# Designing a minibinder against the Demosthenesvirus terminase small subunit

Target, the terminase small subunit from Demosthenesvirus: MSERITDDEMMRARAGLVVQPLPEPNDLPSAHDLVTYDLRNQLLADGLQKEVSVELQLIYMESMVAFARLCTRLGRNPREVIAARKSFGMEKYGTPLQPFNGRDQLEDSLDEKADDLVYLRMAIYEEEHGGE

Starting binder: NLKRLEKKLARLMKGIYKNKDKLFDAQYKYWDQGDKSQMPAIQKLIAALDKLLAAGRKTLAQINAIKAQ

The predicted pose of the binder on its target:
């Protein structure tokens, strides 16, 4: 049973996509709560985290800015967007996304960025061809 | 050299976090408190962060190039 793979995992492997274990629940904060904490201005500390690479910090801050920009363009409250994503994931999967859940978070992040890129390119195409 | 670039990167990272805090504070005022006059501040802070992040990436690349020698 544990060695069986789903049709989705089979398709991912055949396409050369990364296949990862299902997330394992734990007692750590949810990823969405960590992001919500980082959105609060009065709770974030100044300066670098010595144990976190500057490259990862820059990637995260770039994503924060892109998120803020898209929220502004779409007229959405960033806090409400993150909260809705948490509720959706809890309802669908029964557990939150959490650190140390057995998955590679950067591989998952890469997948999300690839999807984001595809959606943005479609939006560009629609603007190029929709001004009839 | 390397030490000067590392100090520059630390200052840039501090500026990035400070401006990120200001950005989301302005968005909180805009969305949660209804202060729609915050939109120019939101736009200015996004632009400032774009510049700081570009400088941070450039400075990090310079540091990494020296370390690879």
């Amino acid at each position: 049973m544990s060695e069986r793979i789903t049709d989705d995992e089979m398709m991912r492997a055949r396409a050369g996509l990364v296949v990862q274990p299902l997330p394992e629940p734990n007692d750590l904060p949810s990823a969405h709560d960590l992001v919500t904490y980082d959105l609060r201005n009065q709770l974030l500390a100044d300066g670098l985290q010595k144990e976190v690479s500057v490259e990862l910090q820059l990637i995260y801050m770039e994503s924060m800015v892109a998120f803020a920009r898209l929220c502004t363009r779409l007229g959405r409250n960033p806090r409400e967007v993150i909260a809705a994503r948490k509720s959706f994931g809890m309802e669908k999967y029964g557990t939150p996304l959490q650190p140390f859940n057995g998955r590679d978070q950067l591989e998952d992040s890469l997948d999300e960025k690839a999807d984001d890129l595809v959606y943005l390119r479609m939006a560009i195409y629609e603007e190029e061809h929709g001004g009839e | 050299n390397l030490k000067r670039l590392e100090k520059k990167l630390a200052r840039l990272m501090k500026g990035i976090y400070k401006n990120k805090d200001k950005l989301f504070d302005a968005q909180y005022k805009y969305w949660d408190q209804g202060d729609k006059s915050q939109m120019p501040a939101i736009q200015k802070l996004i632009a400032a962060l774009d510049k700081l992040l570009a400088a941070g990436r450039k400075t990090l690349a310079q540091i990494n190039a020296i370390k690879a020698q």

All structures and effects described here come from computational prediction, and none is measured.

## Step 1

The swaps I16L/Y17R, both in the binder's first helix, underperform the starting design in silico. Tyr17 hydrogen-bonds to target Gln57 and lies against Gln57 and Met61. Arg17 keeps Met61 and reaches Gln49, but gives up Gln57. Leu16 only grazes the Met61 that Ile16 rests on, so either swap could be responsible.

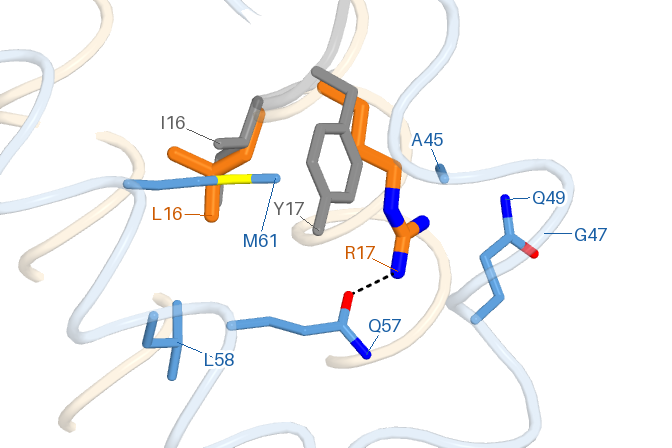
I16L/Y17R near target Gln49, Gln57 and Met61, with old side chains gray, new ones orange and target residues blue. These views use one predicted model apiece and draw its polar contacts as dashes; the discussion ignores those that don't recur across predictions.

## Step 2

With Y17M/D32E, predicted affinity decreases sharply. Met17 still touches target Met61, but lacks tyrosine's hydroxyl and loses Gln57. Farther along the first helix, Glu32 preserves Asp32's hydrogen bond to target Asn77 while bringing its negative charge near Glu80. The lost bond and possible repulsion may both contribute.

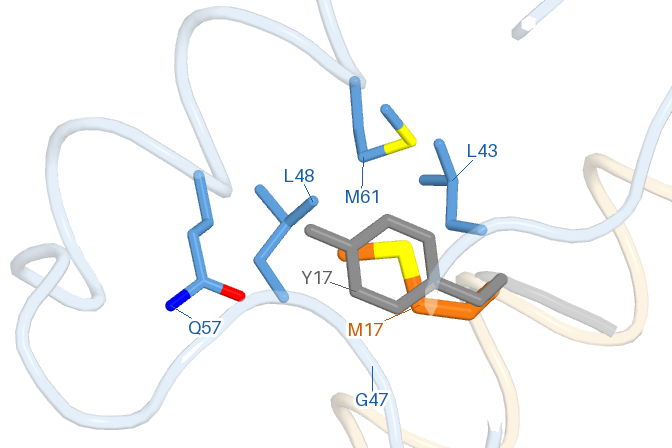
Y17M beside target Gln57 and Met61.

## Step 3

Y17G/W31K is expected to hurt badly. Glycine has no side chain to reach target Gln57 or Met61. Binder Trp31 covers the target's Gly75–Asn77 loop and hydrogen-bonds to the Arg76 backbone; Lys31 stays on the loop but bonds to Gly75 instead. Removing both aromatic rings probably sacrifices much buried surface.

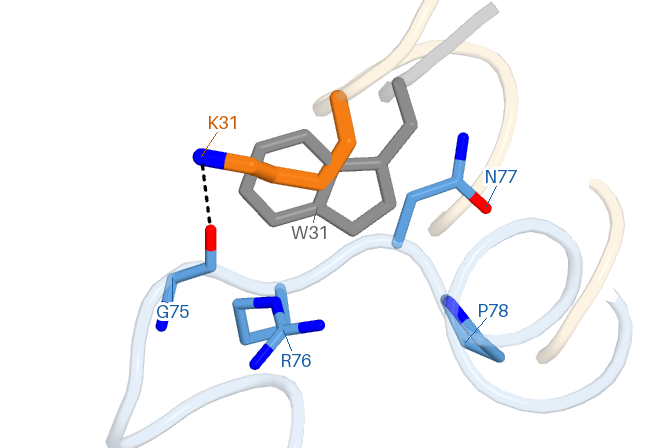
W31K at target Gly75, Arg76, Asn77 and Pro78.

## Step 4

L49I/L53R, in the binder's second helix, falls far below the starting design in silico. Leu49 normally sits on target Val65, and Leu53 on Met61 and Glu62. The model cannot place the variant reliably, so its contacts are unknown. A charge on this largely hydrophobic face may be costly, as may isoleucine's different branching.

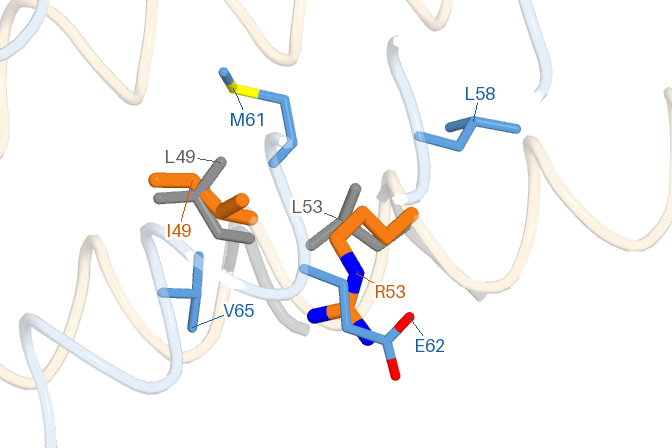
L49I/L53R near target Met61, Glu62 and Val65.

## Step 5

Predicted affinity decreases with L23I/F24Y. In the first helix, Phe24 nestles among target Leu39, Met64, Ala68 and Pro78. Tyr24 keeps only Leu39 and picks up Arg40, suggesting that its hydroxyl fits this hydrophobic pocket poorly. Ile23 also loses Leu23's faint contact with target Ala68.

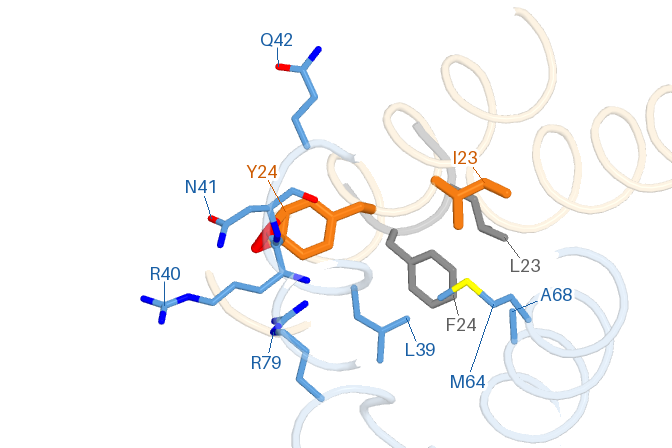
L23I/F24Y among target Leu39, Arg40, Met64 and Ala68.

## Step 6

K20R/D50E underperforms by a wide margin in silico. Lys20, in the first helix, hydrogen-bonds to the backbone of target Asp38 and leans on Met61; Arg20 keeps only Met61. In the second helix, Glu50 retains Asp50's salt bridge to target Arg69 and adds Val65. Binder Phe24 also slips off Ala68 and Pro78, so conserving charge does not guarantee the same fit.

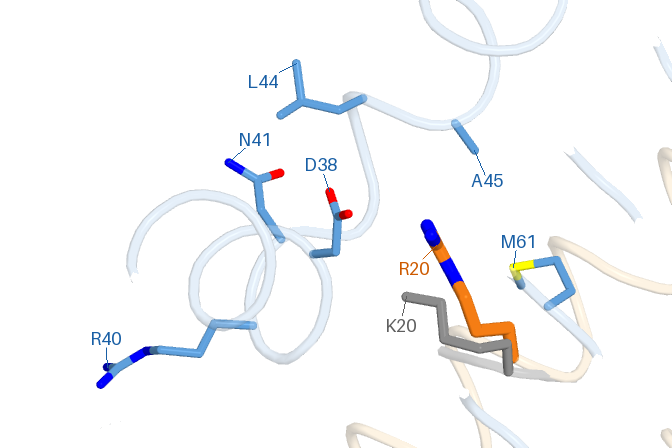
K20R near target Asp38 and Met61.

## Step 7

W31Y/R57W outperforms the starting design in silico and becomes the running best. Tyr31 keeps tryptophan's contacts with the target loop, including the Arg76 backbone bond, and adds Pro78. In the second helix, Arg57 forms a salt bridge with target Glu62. Trp57 trades this for a hydrogen bond and spreads over Glu55, Leu58, Ile59 and Glu62. Covering that partly hydrophobic patch plausibly helps, though neither swap is tested alone.

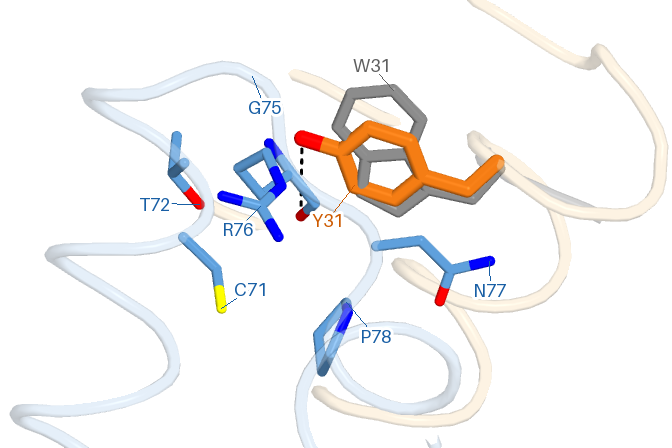
W31Y against target Gly75, Arg76, Asn77 and Pro78.

## Step 8

D21P/L23Y lowers predicted affinity steeply from the new running best. Locally, both swaps add contacts: Pro21 extends Asp21's reach from target Gln42 to Arg40 and Asn41, while Tyr23 stays on Ala68 and hydrogen-bonds to its backbone and to Thr72. However, binder Tyr31 loses its Arg76 bond and its Pro78 contact. Proline cannot donate a helical backbone hydrogen bond and may distort the first helix.

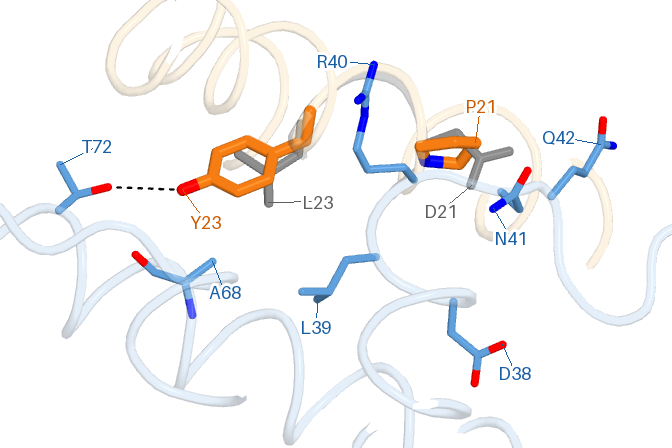
D21P/L23Y near target Arg40, Asn41, Gln42, Ala68 and Thr72.

## Step 9

M13I/D21S, both in the first helix, is expected to hurt greatly. Met13 lies across target Val54, Gln57 and Leu58, and Asp21 touches Gln42. No dependable binding arrangement emerges for the variant, so contacts cannot explain the result. Both isoleucine and serine are less favorable in helices than methionine, which may matter.

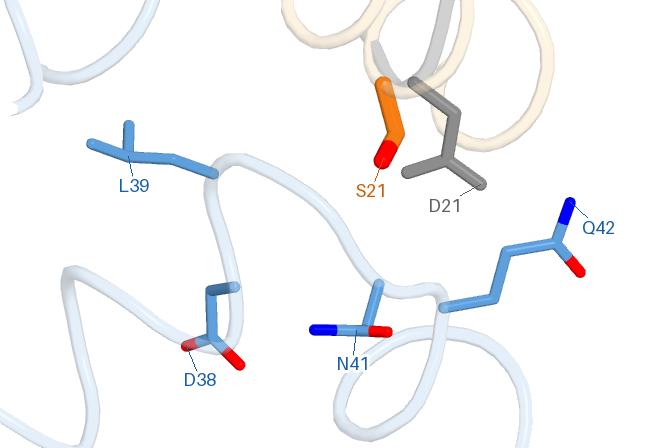
D21S near target Asn41 and Gln42, with the variant overlaid on the earlier design's pose.

## Step 10

Y17I/D50G underperforms the running best in silico. Binder Tyr17 now spans target Leu44, Ala45, Leu48, Gln57 and Met61. Ile17 shifts to Leu43, Leu44 and Gln49 and cannot make the Gln57 hydrogen bond. Gly50 removes the salt bridge to target Arg69 and may loosen the second helix.

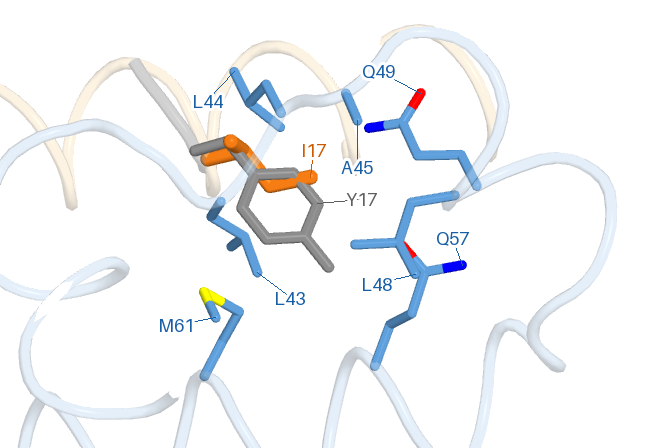
Y17I among target Leu43, Leu44, Gln49, Gln57 and Met61.

## Step 11

For D32E/L60P, predicted affinity decreases. Glu32 matches Asp32's current hydrogen bond to target Asn77 and salt bridge to Arg79. In the second helix, Pro60 loses Leu60's contact with target Glu55 and merely brushes Val54 and Leu58, while binder Met13 leaves Val54. The helix-breaking proline is the likelier cause.

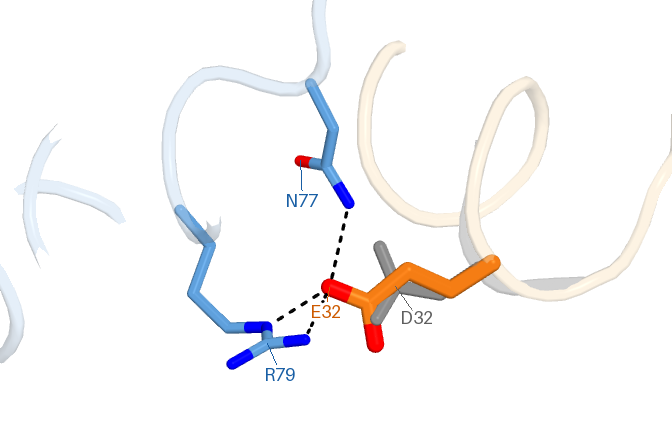
D32E beside target Asn77 and Arg79.

## Step 12

With D21F/D32E, predicted affinity increases, and both swaps join the running best. Where Asp21 touches only target Gln42, Phe21 covers Arg40, Asn41 and Gln42; a flat ring can lie well along such polar side chains. The longer Glu32 keeps its Asn77 and Arg79 bonds and also rests against Arg79. Since D32E appears in the losses of steps 2 and 11, Phe21 may matter more, but it is not isolated.

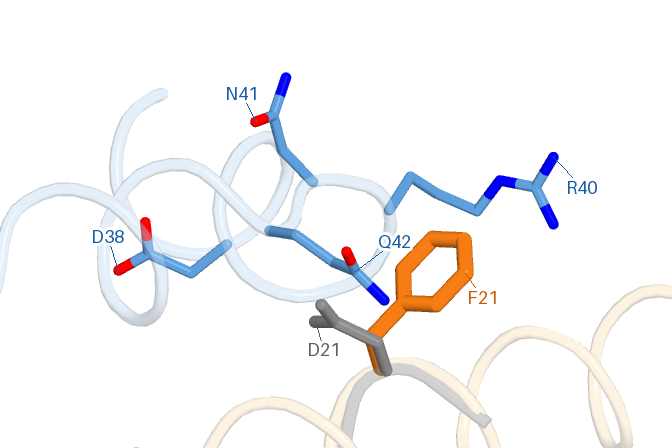
D21F alongside target Arg40, Asn41 and Gln42.

## Step 13

M13S/K14V trails the running best by a long way in silico. The small, polar Ser13 abandons target Val54, Gln57 and Leu58 and touches only Leu48. Val14 loses the Leu48 contact made by the longer Lys14, and binder Tyr17 comes off Ala45. Shortening these first-helix side chains probably leaves hydrophobic target surface uncovered.

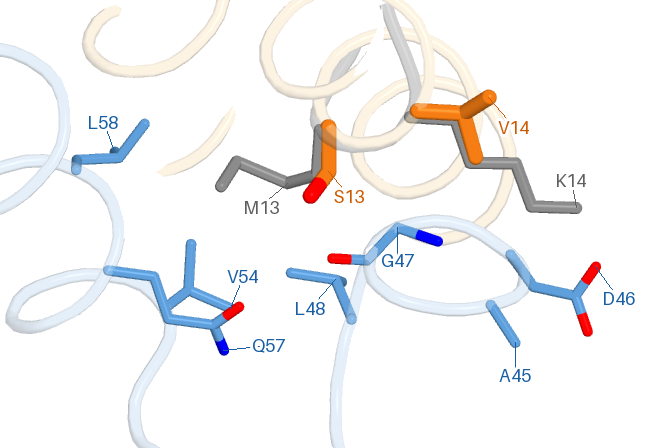
M13S/K14V near target Leu48, Val54, Gln57 and Leu58.

## Step 14

M13F/Q27L leaves predicted affinity about level, and the running best stands. Phe13 covers the same target Val54, Gln57 and Leu58 as methionine. Leu27, also in the first helix, retains target Pro78 but drops Gln27's hydrogen bonds to Thr72 and the Ala68 backbone. Either both swaps are tolerated or their effects cancel.

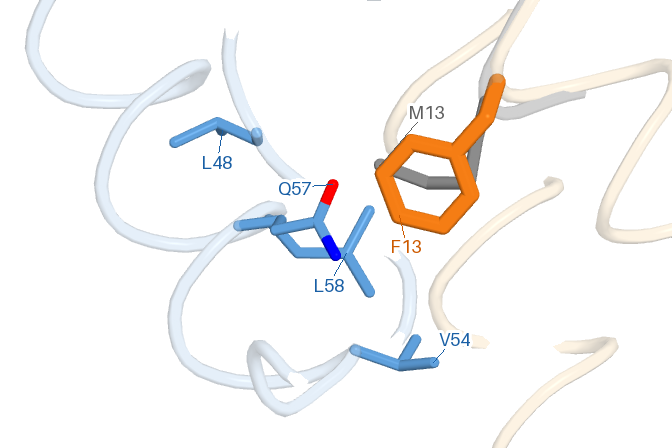
M13F against target Val54, Gln57 and Leu58.

## Step 15

Y17P/I42M is expected to hurt. Pro17 touches only target Leu43, forfeiting tyrosine's broad packing and Gln57 bond, and it may bend the first helix. In the second helix, Met42 just skims target Thr72, as Ile42 does, so position 17 looks the more probable source of the loss.

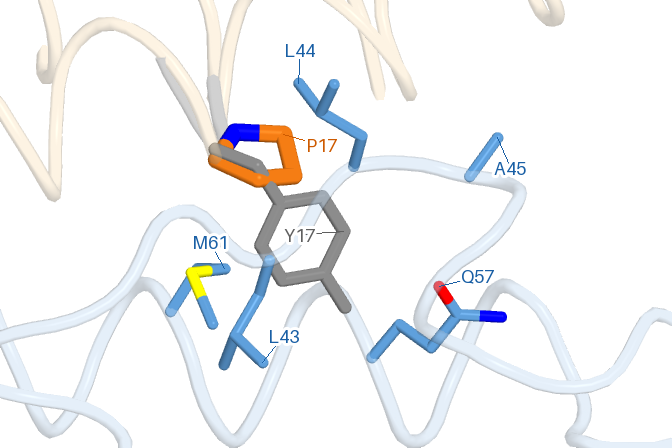
Y17P near target Leu43, Gln57 and Met61.

## Step 16

K20I/L49I brings a large decrease in predicted affinity. Lys20 now hydrogen-bonds to the target backbone at Asp38 and Asn41. Ile20 cannot, and sits on Met61, Met64 and Val65 instead. Ile49 keeps target Val65, but binder Asp25 loses its salt bridge to Arg40 and Tyr31 its bond to Arg76. Extra hydrophobic contact apparently does not make up for these polar links.

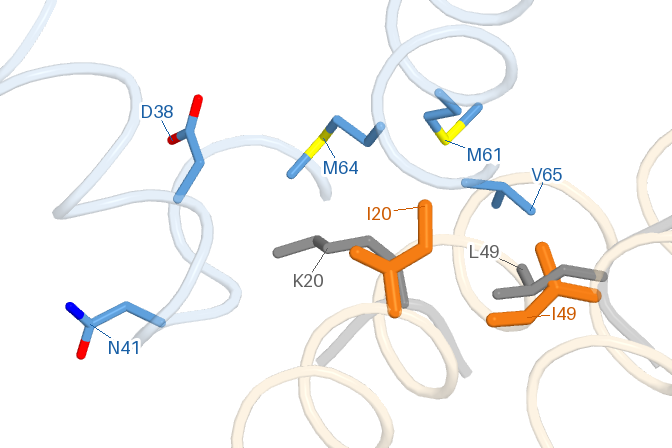
K20I/L49I near target Asp38, Asn41, Met61, Met64 and Val65.

## Step 17

K20R/I46H heavily underperforms in silico. Arg20 keeps lysine's backbone bonds and adds target Met64. In the second helix, His46 retains Ile46's contact with target Arg69, hydrogen-bonds to it and adds Ala68. Binder Leu53 moves from Met61 to Val65, and Glu32 nears the like-charged target Glu80, but the contacts do not clearly explain so large a loss.

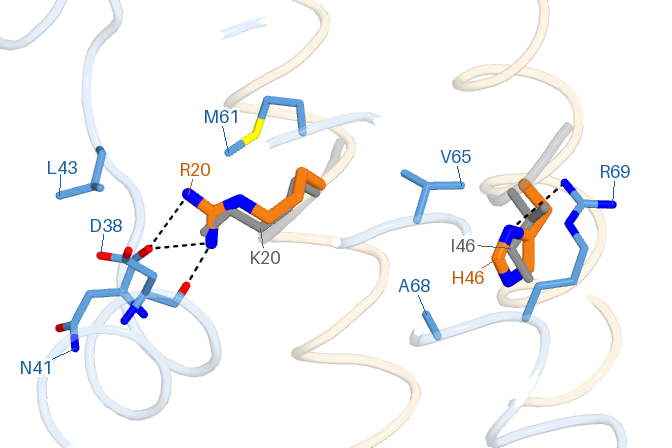
K20R/I46H near target Asp38, Asn41, Met61, Ala68 and Arg69.

## Step 18

Under Y17M/I46Y, predicted affinity decreases. Met17 touches target Leu43 and Met61 but loses Leu44, Ala45 and Gln57. Tyr46 spreads from target Arg69 to Val65, Ala68 and Thr72, with new hydrogen bonds, while binder Leu23 leaves Ala68. Any benefit at position 46 seems too small to offset removing Tyr17.

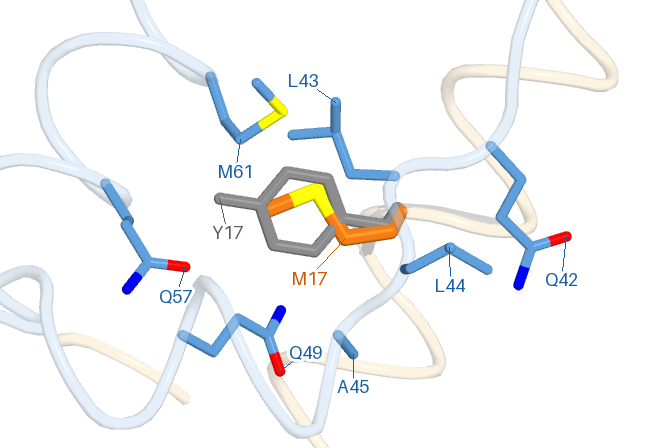
Y17M among target Leu43, Leu44, Ala45, Gln57 and Met61.

## Step 19

Y17V/K20S is expected to hurt severely. Val17 reaches only target Leu48, while Ser20 loses the Asp38 and Asn41 backbone bonds and scarcely meets Met61. Binder Leu23 and Phe24 also leave Ala68, and Phe21 leaves Arg40. The short side chains probably fail to hold the first helix in place.

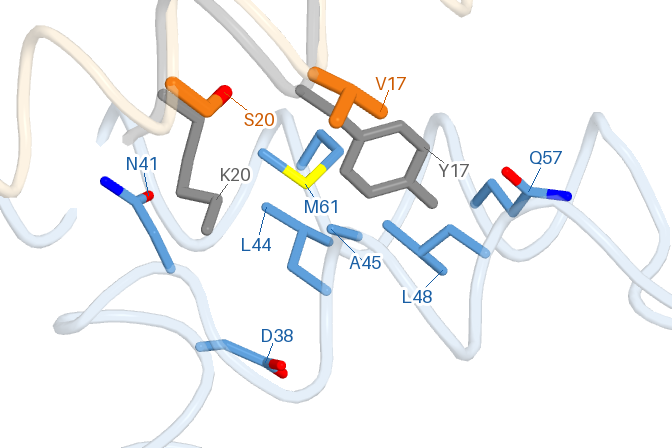
Y17V/K20S near target Asp38, Asn41, Leu48, Gln57 and Met61.

## The resulting design

The overall best comes from step 12 and carries D21F/W31Y/D32E/R57W. It far outperforms the starting binder in silico, and its interface is modelled with confidence.

Final binder: NLKRLEKKLARLMKGIYKNKFKLFDAQYKYYEQGDKSQMPAIQKLIAALDKLLAAGWKTLAQINAIKAQ

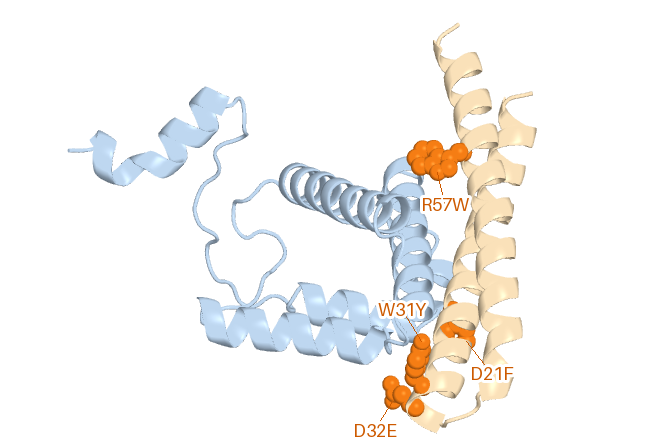
The whole final complex, with the target pale blue, the binder pale orange and side chains that differ from the start as orange spheres.

## What this target wants

The predictions favor a binder whose first helix covers hydrophobic surface while making well-placed hydrogen bonds. Tyr17 lies on target Leu44, Ala45 and Met61 and bonds to Gln57, while Lys20 reaches the Asp38 and Asn41 backbone. Every variant replacing either one fares worse, although each carries a second swap. Position 13 appears to need a large hydrophobic side chain, methionine or phenylalanine, over target Val54 and Leu58. Phe24 suits the pocket around Leu39, Met64 and Ala68.

Aromatic rings are also favored at binder position 21, along target Arg40–Gln42; at 31, on the Gly75–Asn77 loop; and at 57, over Leu58 and Ile59. The second helix supplies Leu49 and Leu53 against target Val65 and Met61. Acidic residues at binder positions 25, 32 and 50 pair with target Arg40, Arg79 and Arg69, respectively.

The predictions disfavor proline or glycine within the helices, small side chains at 13, 17 and 20, and probably a charge at 53. Even the conservative K20R and L49I appear only in much poorer variants, and new local contacts do not reliably improve predicted affinity.